Designing a nanobody against a pyridoxamine 5'-phosphate oxidase family protein

The target was a pyridoxamine 5'-phosphate oxidase family protein from an Acidimicrobiales bacterium, possibly a single domain of the full protein. Its site was a largely acidic surface formed by two helical stretches, a short piece of strand and the adjoining loops.

Target sequence: MGPWHWPADPGHRRKGGSIMSDTADGLITEDMADLLAGTGLAYVASVNPDGTPNLSPKSSVRACDGENLVFANVASPRTIRNIAINSAVEINVFDPARRRGFRFRGTAELVHDPELVDLVAAELGPEYPIDGVVKIRVEAATPVWSPVYSSEDIGGGPTAGG

The binder was a nanobody (VHH) of 118 residues, numbered here sequentially, like the target, and not by an antibody scheme.

Starting sequence: QVQLVETGGGLVQPGGSLKLSCAASGSISSFSDVGWYRQAPGKQRELVATMSSGGRIDSEDSVKGRFTISRDNAKNTVYLQMNSLKPEDTAVYYCNAKSLVSRGRDYWGQGTQVTVSS

Backbone model:
């Protein structure tokens, strides 16, 4: 069944032209959301005040809707300082077992929305104090795979990001 | 493709208990809500209980205090513990998962029959 209606209910699938705008709320797909949740670890790049890169692993990166990712602020002073000065971030998640992942580019802000705090807290458990949630508006999402580990990926061609 | 499979239904006397299970093929934390609906003969499908990815629960008033929804993320399984069952609870119970990234898109199991009868 999937997200695809049976032929007897064609109202949502009646034309091919602009159908993509009707099937998702944003750039984040169900496959992306599932991979983020199942993999459990992603790497967040931010820009230091001197322009050099900062790269930090985060265990709570999740989609919160079709347009945004979130992660918990758990003792991440460098990342929080960086996004306050320059909101540009990039997130890489890679599943080594399937030899595939995704790269997300976007803009980040620290927020204190109770629903978002609940979402990220459920992933971390009660022993991790959370001081806000970093919310990222996704502006681009692209597949990533490793040519060294896989030649059978059907999600896309080889990339240098592997 | 998400698959949901319900188990645990059956025949039970009034006042009895049953525990339903719903096994999911994907990560249940990647959905906005997972949970249970039911449909009695000749009636519309109705909400029983759902749980958001953040753990927030929404339940029908008639089952509050009697039915408890829970989940085990490691097993990708959602449960419905049903106590103090009444004949009015007789229905097919369906597992549901709502897409987080495509609002309005739902996934459904095939359903499991619960019959409360002496």
């Amino acid at each position: 069944m999937g997200p695809w209606h049976w032929p007897a209910d064609p109202g949502h699938r009646r034309k091919g032209g602009s159908i993509m705008s009707d099937t998702a709320d944003g750039l984040i797909t169900e496959d992306m959301a599932d991979l983020l949740a199942g993999t459990g670890l992603a790497y967040v790049a931010s820009v230091n005040p001197d322009g050099t890169p900062n790269l930090s692993p985060k265990s709570s990166v999740r989609a919160c809707d079709g347009e945004n990712l979130v992660f918990a602020n758990v003792a991440s002073p460098r990342t929080i300082r960086n996004i306050a000065i320059n909101s540009a971030v990039e997130i890489n998640v890679f599943d080594p077992a399937r030899r595939r992942g995704f790269r997300f580019r976007g803009t980040a802000e620290l927020v204190h929305d109770p629903e978002l705090v609940d979402l990220v807290a459920a992933e971390l458990g009660p022993e991790y104090p959370i001081d806000g949630v970093v919310k990222i508006r996704v502006e681009a999402a692209t597949p990533v795979w490793s040519p060294v580990y896989s030649s059978e990926d059907i999600g896309g061609g080889p990339t240098a990001g592997g | 493709q998400v698959q949901l499979v319900e188990t645990g239904g059956g025949l039970v006397q009034p006042g009895g208990s049953l525990k339903l299970s719903c096994a999911a093929s994907g990560s249940i934390s990647s959905f906005s809500d997972v949970g249970w609906y039911r449909q009695a003969p000749g009636k519309q499908r109705e909400l029983v209980a759902t749980m958001s990815s953040g753990g927030r629960i929404d339940s029908e008033d008639s089952v509050k205090g009697r039915f408890t929804i829970s989940r085990d993320n490691a097993k990708n399984t959602v449960y419905l513990q049903m106590n103090s069952l009444k004949p009015e609870d007789t229905a097919v119970y369906y597992c549901n998962a709502k897409s987080l990234v495509s609002r309005g898109r739902d996934y459904w199991g095939q359903g499991t029959q619960v019959t409360v009868s002496s």

All structures and effects on binding described here were computed, and none was measured.

The starting design engaged the target through two loops. In CDR1, the backbone of S27 hydrogen-bonded to target D34, and S30 rested against target A33. In CDR3, L100 lay against target A63 and C64, while V101 sat among target I28, T29, E30, D65 and G66. Binder S99, R105 and Y107 made polar contacts with target E30, and binder R103 paired with target D25. Each variant was compared with the parent sequence, meaning the best design up to that point. Substitutions always refer to the binder.

The first variant carried S29R in CDR1, and the modelled interface improved. The serine had only grazed target A37 and E123, whereas the arginine lay against E123 and formed a salt bridge with it. It also came near the like charge of target R62, but reaching the glutamate with a long, positive side chain apparently outweighed any repulsion. R29 became part of the parent sequence.

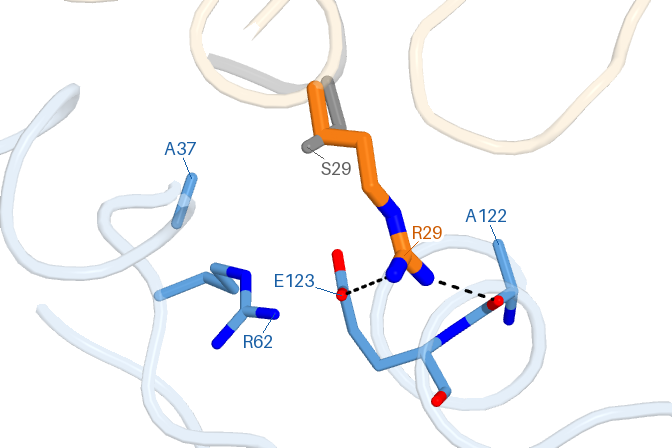
S29R near target A37, R62, A122 and E123, with the old side chain in gray, the new one in orange and target residues in blue. Here and below, any dashes link polar atoms that lie close in one sampled model; the text follows the consensus of the predictions, so the two can differ.

S102R, in CDR3, ranked far worse. The serine had been in marginal contact with target T23, D25 and E30, so a positive charge might have seemed a natural fit. Yet the variant could not be placed on the target with confidence, which left no reliable contacts to explain the result. The parent sequence kept S102.

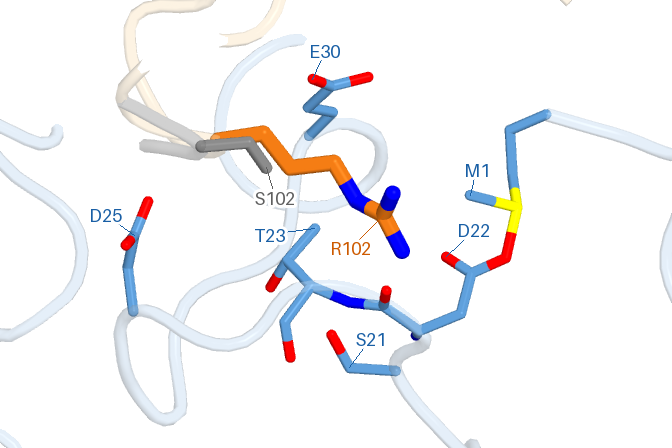
S102R laid onto the earlier design's pose, near target D22, T23, D25 and E30.

The next variant combined G26S in CDR1 with L100F, S102R and R103K in CDR3, and it was superior by the score. Binder position 26 brushed target D34 both before and after. F100 kept the leucine's contact with target C64 and also reached L119, as a larger hydrophobic side chain might. R102 now lay against target D22 and E30, forming a salt bridge with D22, and K103 made a backbone hydrogen bond to target D25, which the arginine had by then only skimmed.

No single substitution could be credited, and all four were carried forward. Since S102R had fared so poorly alone, either its effect depended on its neighbors or the other changes compensated for it.

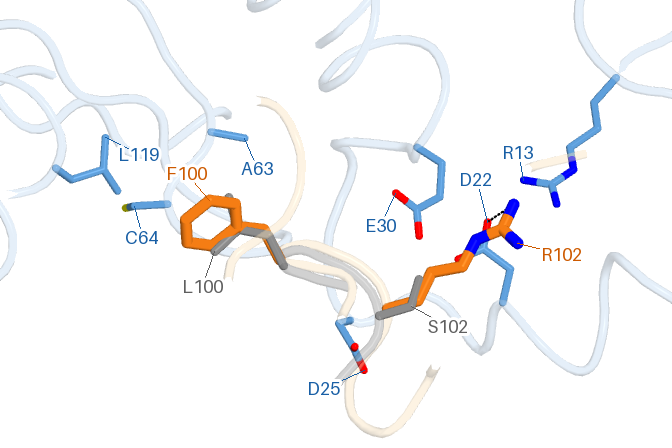
L100F and S102R, with target residues including D22, E30, C64 and L119.

With S99K in CDR3, the modelled interface deteriorated. The serine's hydrogen bond to target E30 gave way to simple contact, and the lysine formed a salt bridge with target D34. The nanobody also moved on the target. Binder S30 and S52 gained hydrogen bonds to target D34 and D118, respectively, but binder S27 lost its backbone bond to D34, its contact with A37 and its bond to the backbone of G38. The new salt bridge seemingly did not repay the cost of accommodating a longer side chain, and S99 stayed.

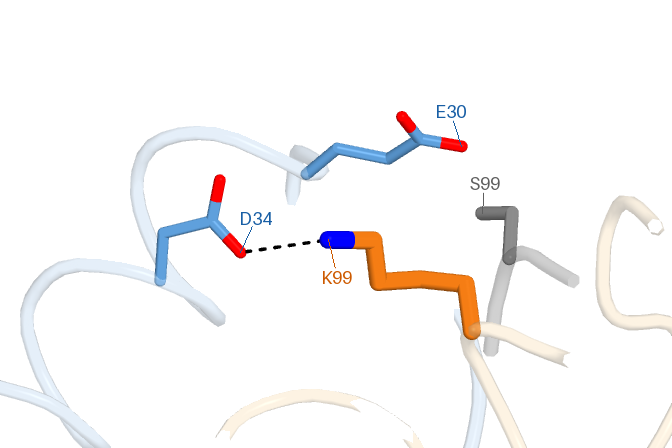
S99K beside target E30 and D34.

Y107L, at the end of CDR3, was predicted to be strongly deleterious. The tyrosine had both leaned on target E30 and hydrogen-bonded to it, while the leucine, shorter and without a polar group, made no lasting contact with the target. The binder settled differently, and its S27 lost the bond to the backbone of target G38. Losing the hold on E30 was the likely cause, and the tyrosine was retained.

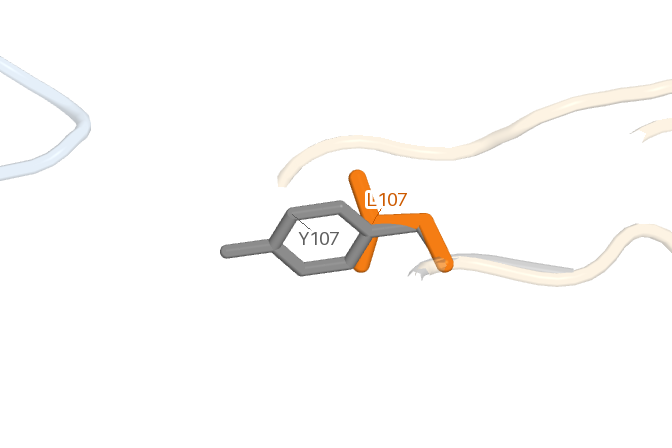
Y107L, with the old binder laid onto the new pose and no target residue close enough to be drawn.

Back in CDR1, S26N ranked better than the parent sequence. Where the serine had hardly reached target D34, the asparagine rested against it. No new hydrogen bond appeared, so the gain plausibly came from a closer fit by a somewhat larger side chain that was still polar enough to sit beside a carboxylate. N26 was carried forward.

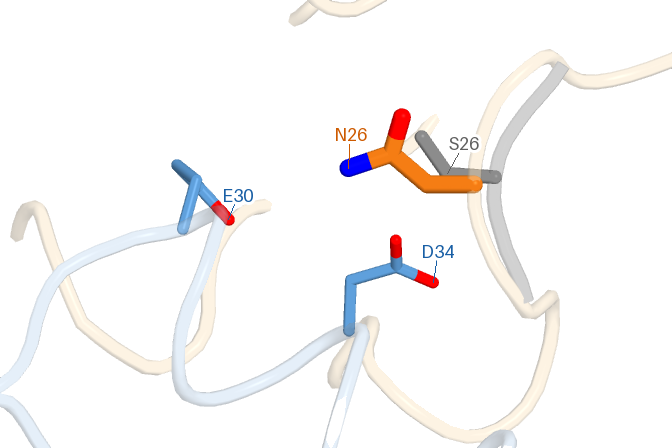
S26N next to target E30 and D34.

The CDR3 substitution V101L proved far inferior by the score. The valine had nestled among target I28, T29, E30, D65 and G66, and with leucine there was no trustworthy model of the complex. The change looks conservative, but leucine is longer and branches farther from the backbone. A snug pocket with no room for that shape was a reasonable inference, though it could not be seen directly. V101 remained.

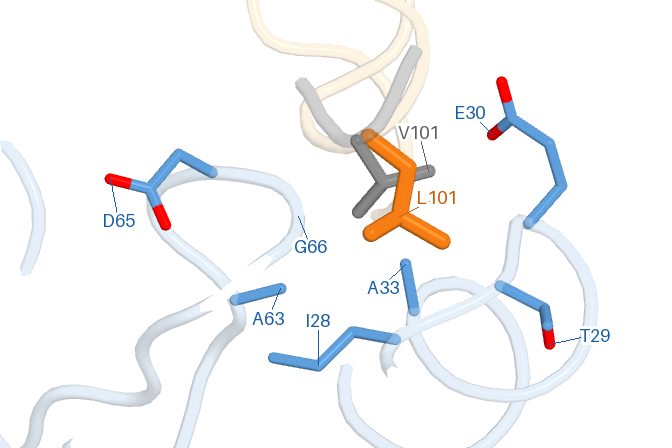
V101L laid onto the earlier design's pose, among target residues including I28, T29, E30, D65 and G66.

A variant joining N26G and S30I in CDR1 with F100L and V101L in CDR3 ranked far worse. In the parent sequence, these positions had contacted target D34, A33, the C64 and L119 patch, and the valine's pocket, respectively. Again no dependable binding arrangement emerged. V101L had done the same by itself and could have been enough here, so little could be learned about the other three substitutions. None was kept.

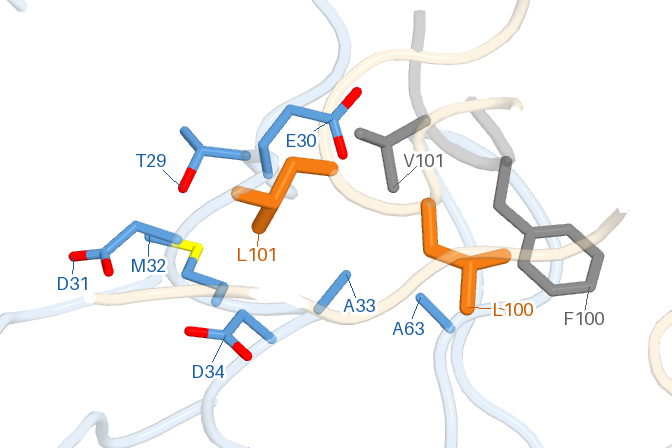
V101L and F100L laid onto the earlier design's pose, with target residues including T29, E30, A33 and A63.

D106E, in CDR3, was predicted to be neutral. Neither the aspartate nor the glutamate held any consistent contact with the target. Lengthening a side chain outside the interface while preserving its charge would be expected to matter little, and the parent sequence was left as it was.

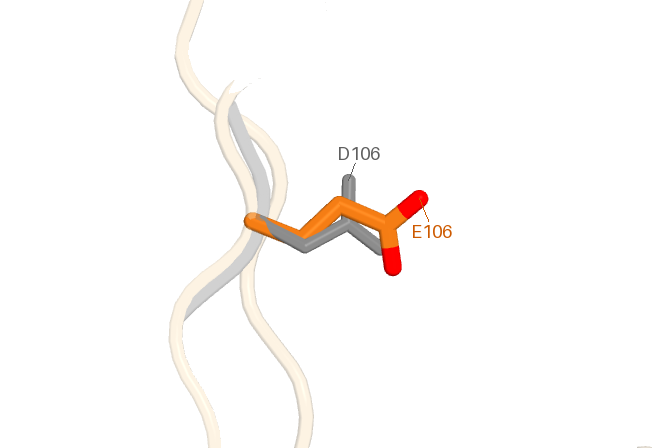
D106E, with no target residue close enough to be drawn.

At the neighboring position, Y107H ranked about level with the parent sequence. Histidine gave up the tyrosine's close packing against target E30 but preserved the hydrogen bond. Set beside the leucine variant, this suggested that a ring able to donate a hydrogen bond mattered more than the tyrosine's full bulk. With no gain from the exchange, Y107 stayed.

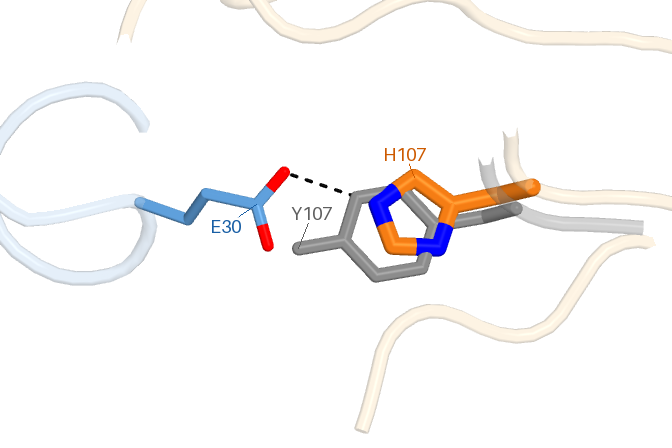
Y107H beside target E30.

S99Y, in CDR3, made the modelled interface deteriorate sharply. The tyrosine pressed against target E30 without reproducing the serine's hydrogen bond, and the nanobody was displaced. Binder S30 gained contact and a hydrogen bond with target D34, while binder S27 lost its hydrogen bonds to D34 and the G38 backbone along with its contact with A37. Lysine had caused a similar rearrangement, so position 99 appeared to need a small hydrogen-bonding residue. The serine was retained.

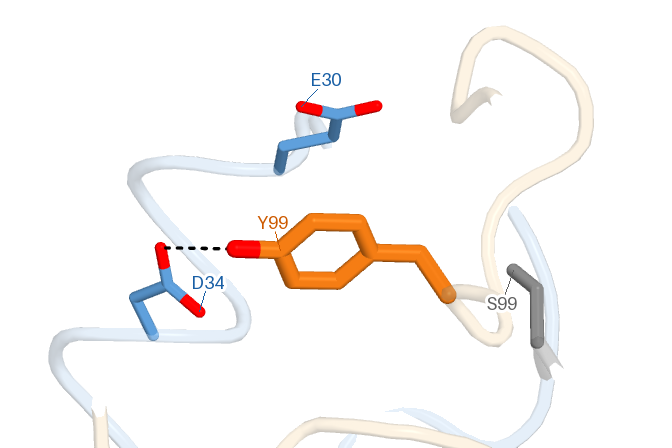
S99Y near target E30 and D34.

The combination of N26L and S27G in CDR1 with F100L and Y107H in CDR3 was inferior by the score. L26 touched target E30 as well as D34. G27 kept the backbone bond to D34 but, having no side chain, lost the serine's other contacts with target D34, A37 and G38. L100 lay against target A63 and C64 and no longer reached L119, while H107 still bonded to E30. Elsewhere, binder S30 gained contact with target D34, and binder R102 bonded to the backbone of target I28.

Y107H had been neutral alone, which made the other substitutions likelier causes, but their effects could not be separated. The whole set was discarded.

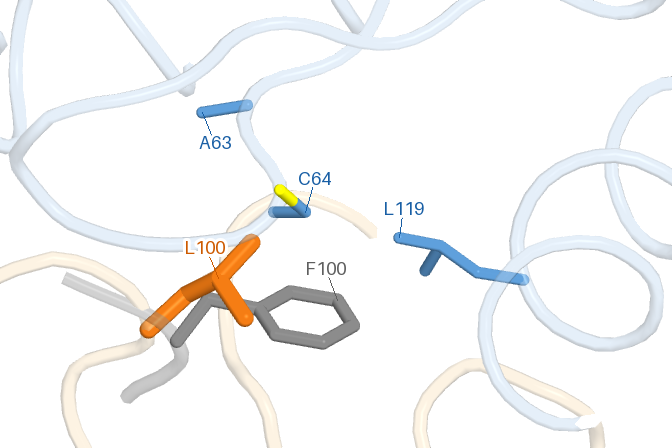
F100L with target A63, C64 and L119.

In CDR2, G54N left the ranking essentially unchanged. Glycine and asparagine alike made only glancing contact with target D118 and A122. Binder S27 lost its side-chain hydrogen bonds to target D34 and the G38 backbone at no evident cost, a caution against blaming other outcomes on those bonds alone. The substitution was not adopted.

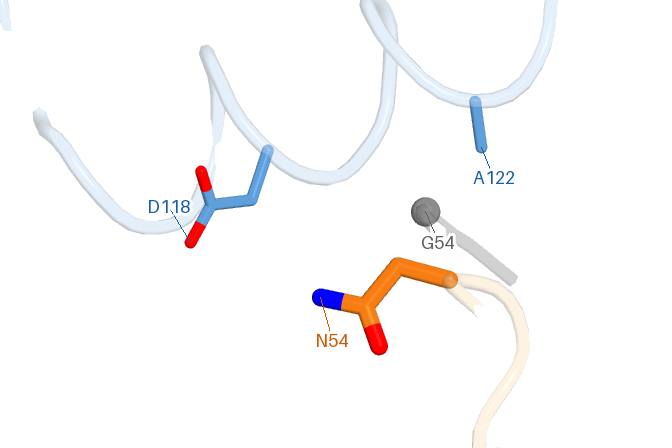
G54N near target D118 and A122.

Y107L was then tried in the parent sequence that now held N26, and it again ranked far worse. As before, the leucine lost the tyrosine's hydrogen bond and packing with target E30. Binder S27 gave up bonds to target D34 and G38, and new contacts from binder S30 to target D34 and from binder K103 to target D25 did not compensate. The same result in two backgrounds strengthened the case for a hydrogen-bond donor here, and Y107 was kept.

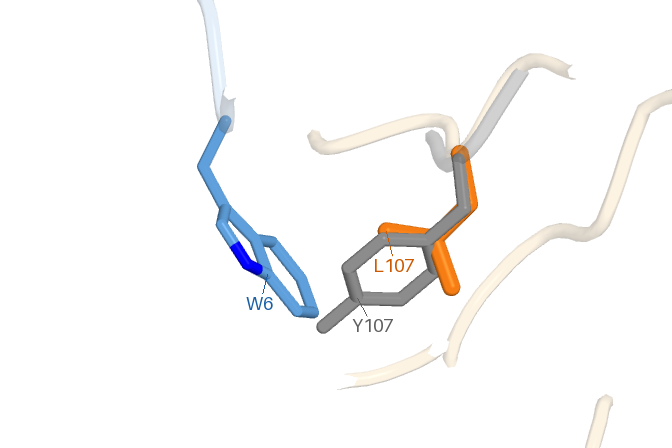
Y107L, with the old binder laid onto the new pose and target W6 drawn.

For S30R in CDR1, the prediction was strongly deleterious. The serine had sat against target A33, whereas the arginine formed a salt bridge with target E30 and lay along D34. Binder N26 and R102 gained hydrogen bonds to target D34 and the I28 backbone, respectively. However, binder S27 lost all its hydrogen bonds, including the backbone bond to D34. The bulky arginine probably disturbed the seating of CDR1 against the helix, and S30 stayed.

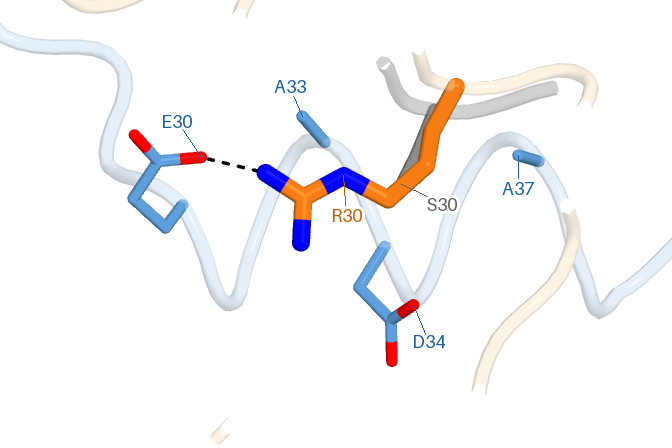
S30R with target E30, A33, D34 and A37.

R102H, in CDR3, was predicted to be neutral. In this parent sequence the arginine only grazed target E30, and its earlier salt bridge with D22 was absent. Histidine sat more closely against E30, and binder K103 regained its backbone bond to target D25, without any net benefit. The arginine's charge therefore seemed dispensable in this setting, although R102 remained in place.

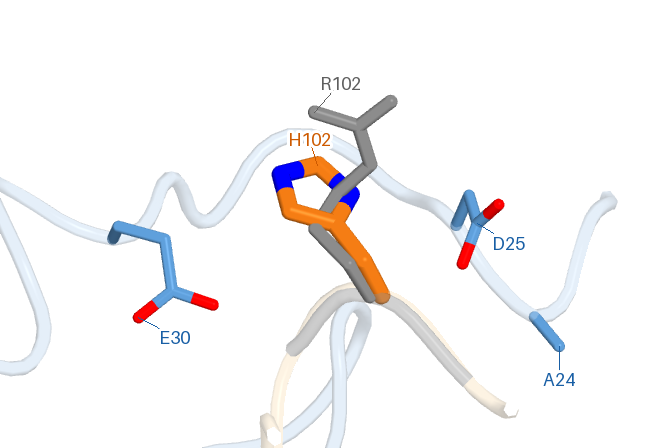
R102H near target A24, D25 and E30.

The best design overall was the parent sequence established by S26N, which differed from the start by G26N, S29R, L100F, S102R and R103K. It ranked far better than the starting design, and its interface was predicted with confidence.

Final sequence: QVQLVETGGGLVQPGGSLKLSCAASNSIRSFSDVGWYRQAPGKQRELVATMSSGGRIDSEDSVKGRFTISRDNAKNTVYLQMNSLKPEDTAVYYCNAKSFVRKGRDYWGQGTQVTVSS

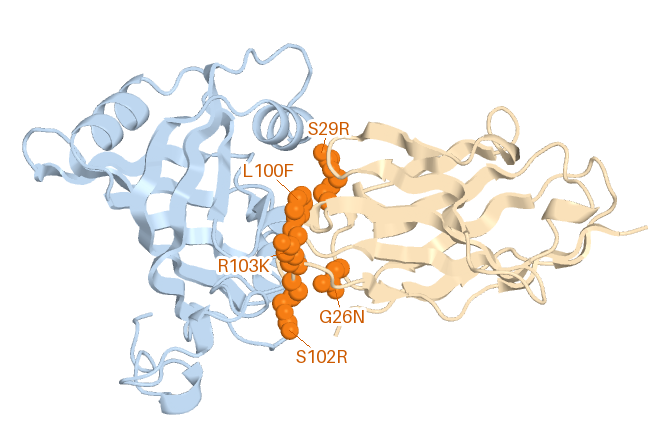
The final complex, with the target in pale blue, the binder in pale orange and the side chains that differ from the start as orange spheres.

Taken together, the predictions favored a binder that held target E30 from CDR3, using a small serine at position 99 and a hydrogen-bonding ring, tyrosine or histidine, at 107. They favored a compact valine at 101, in the pocket between target I28 to E30 and D65 to G66. Phenylalanine at 100, spanning target C64 and L119, belonged to the best design, though its contribution was never isolated. In CDR1, the preferred arrangement placed asparagine at 26 against target D34, serine at 27 along D34, A37 and G38, arginine at 29 paired with E123, and a small serine at 30 against A33.

Binder positions 54 and 106, and position 102 in the final background, tolerated the substitutions tried but gained nothing from them. The changes to avoid, by these predictions, were bulky residues at 30 or 99 and leucine at 101 or 107. Although the site was acidic, added positive charge was not favored everywhere: it helped at 29, where it reached a new partner at the edge of the site, and hurt at 30 and 99, where it displaced contacts already in place.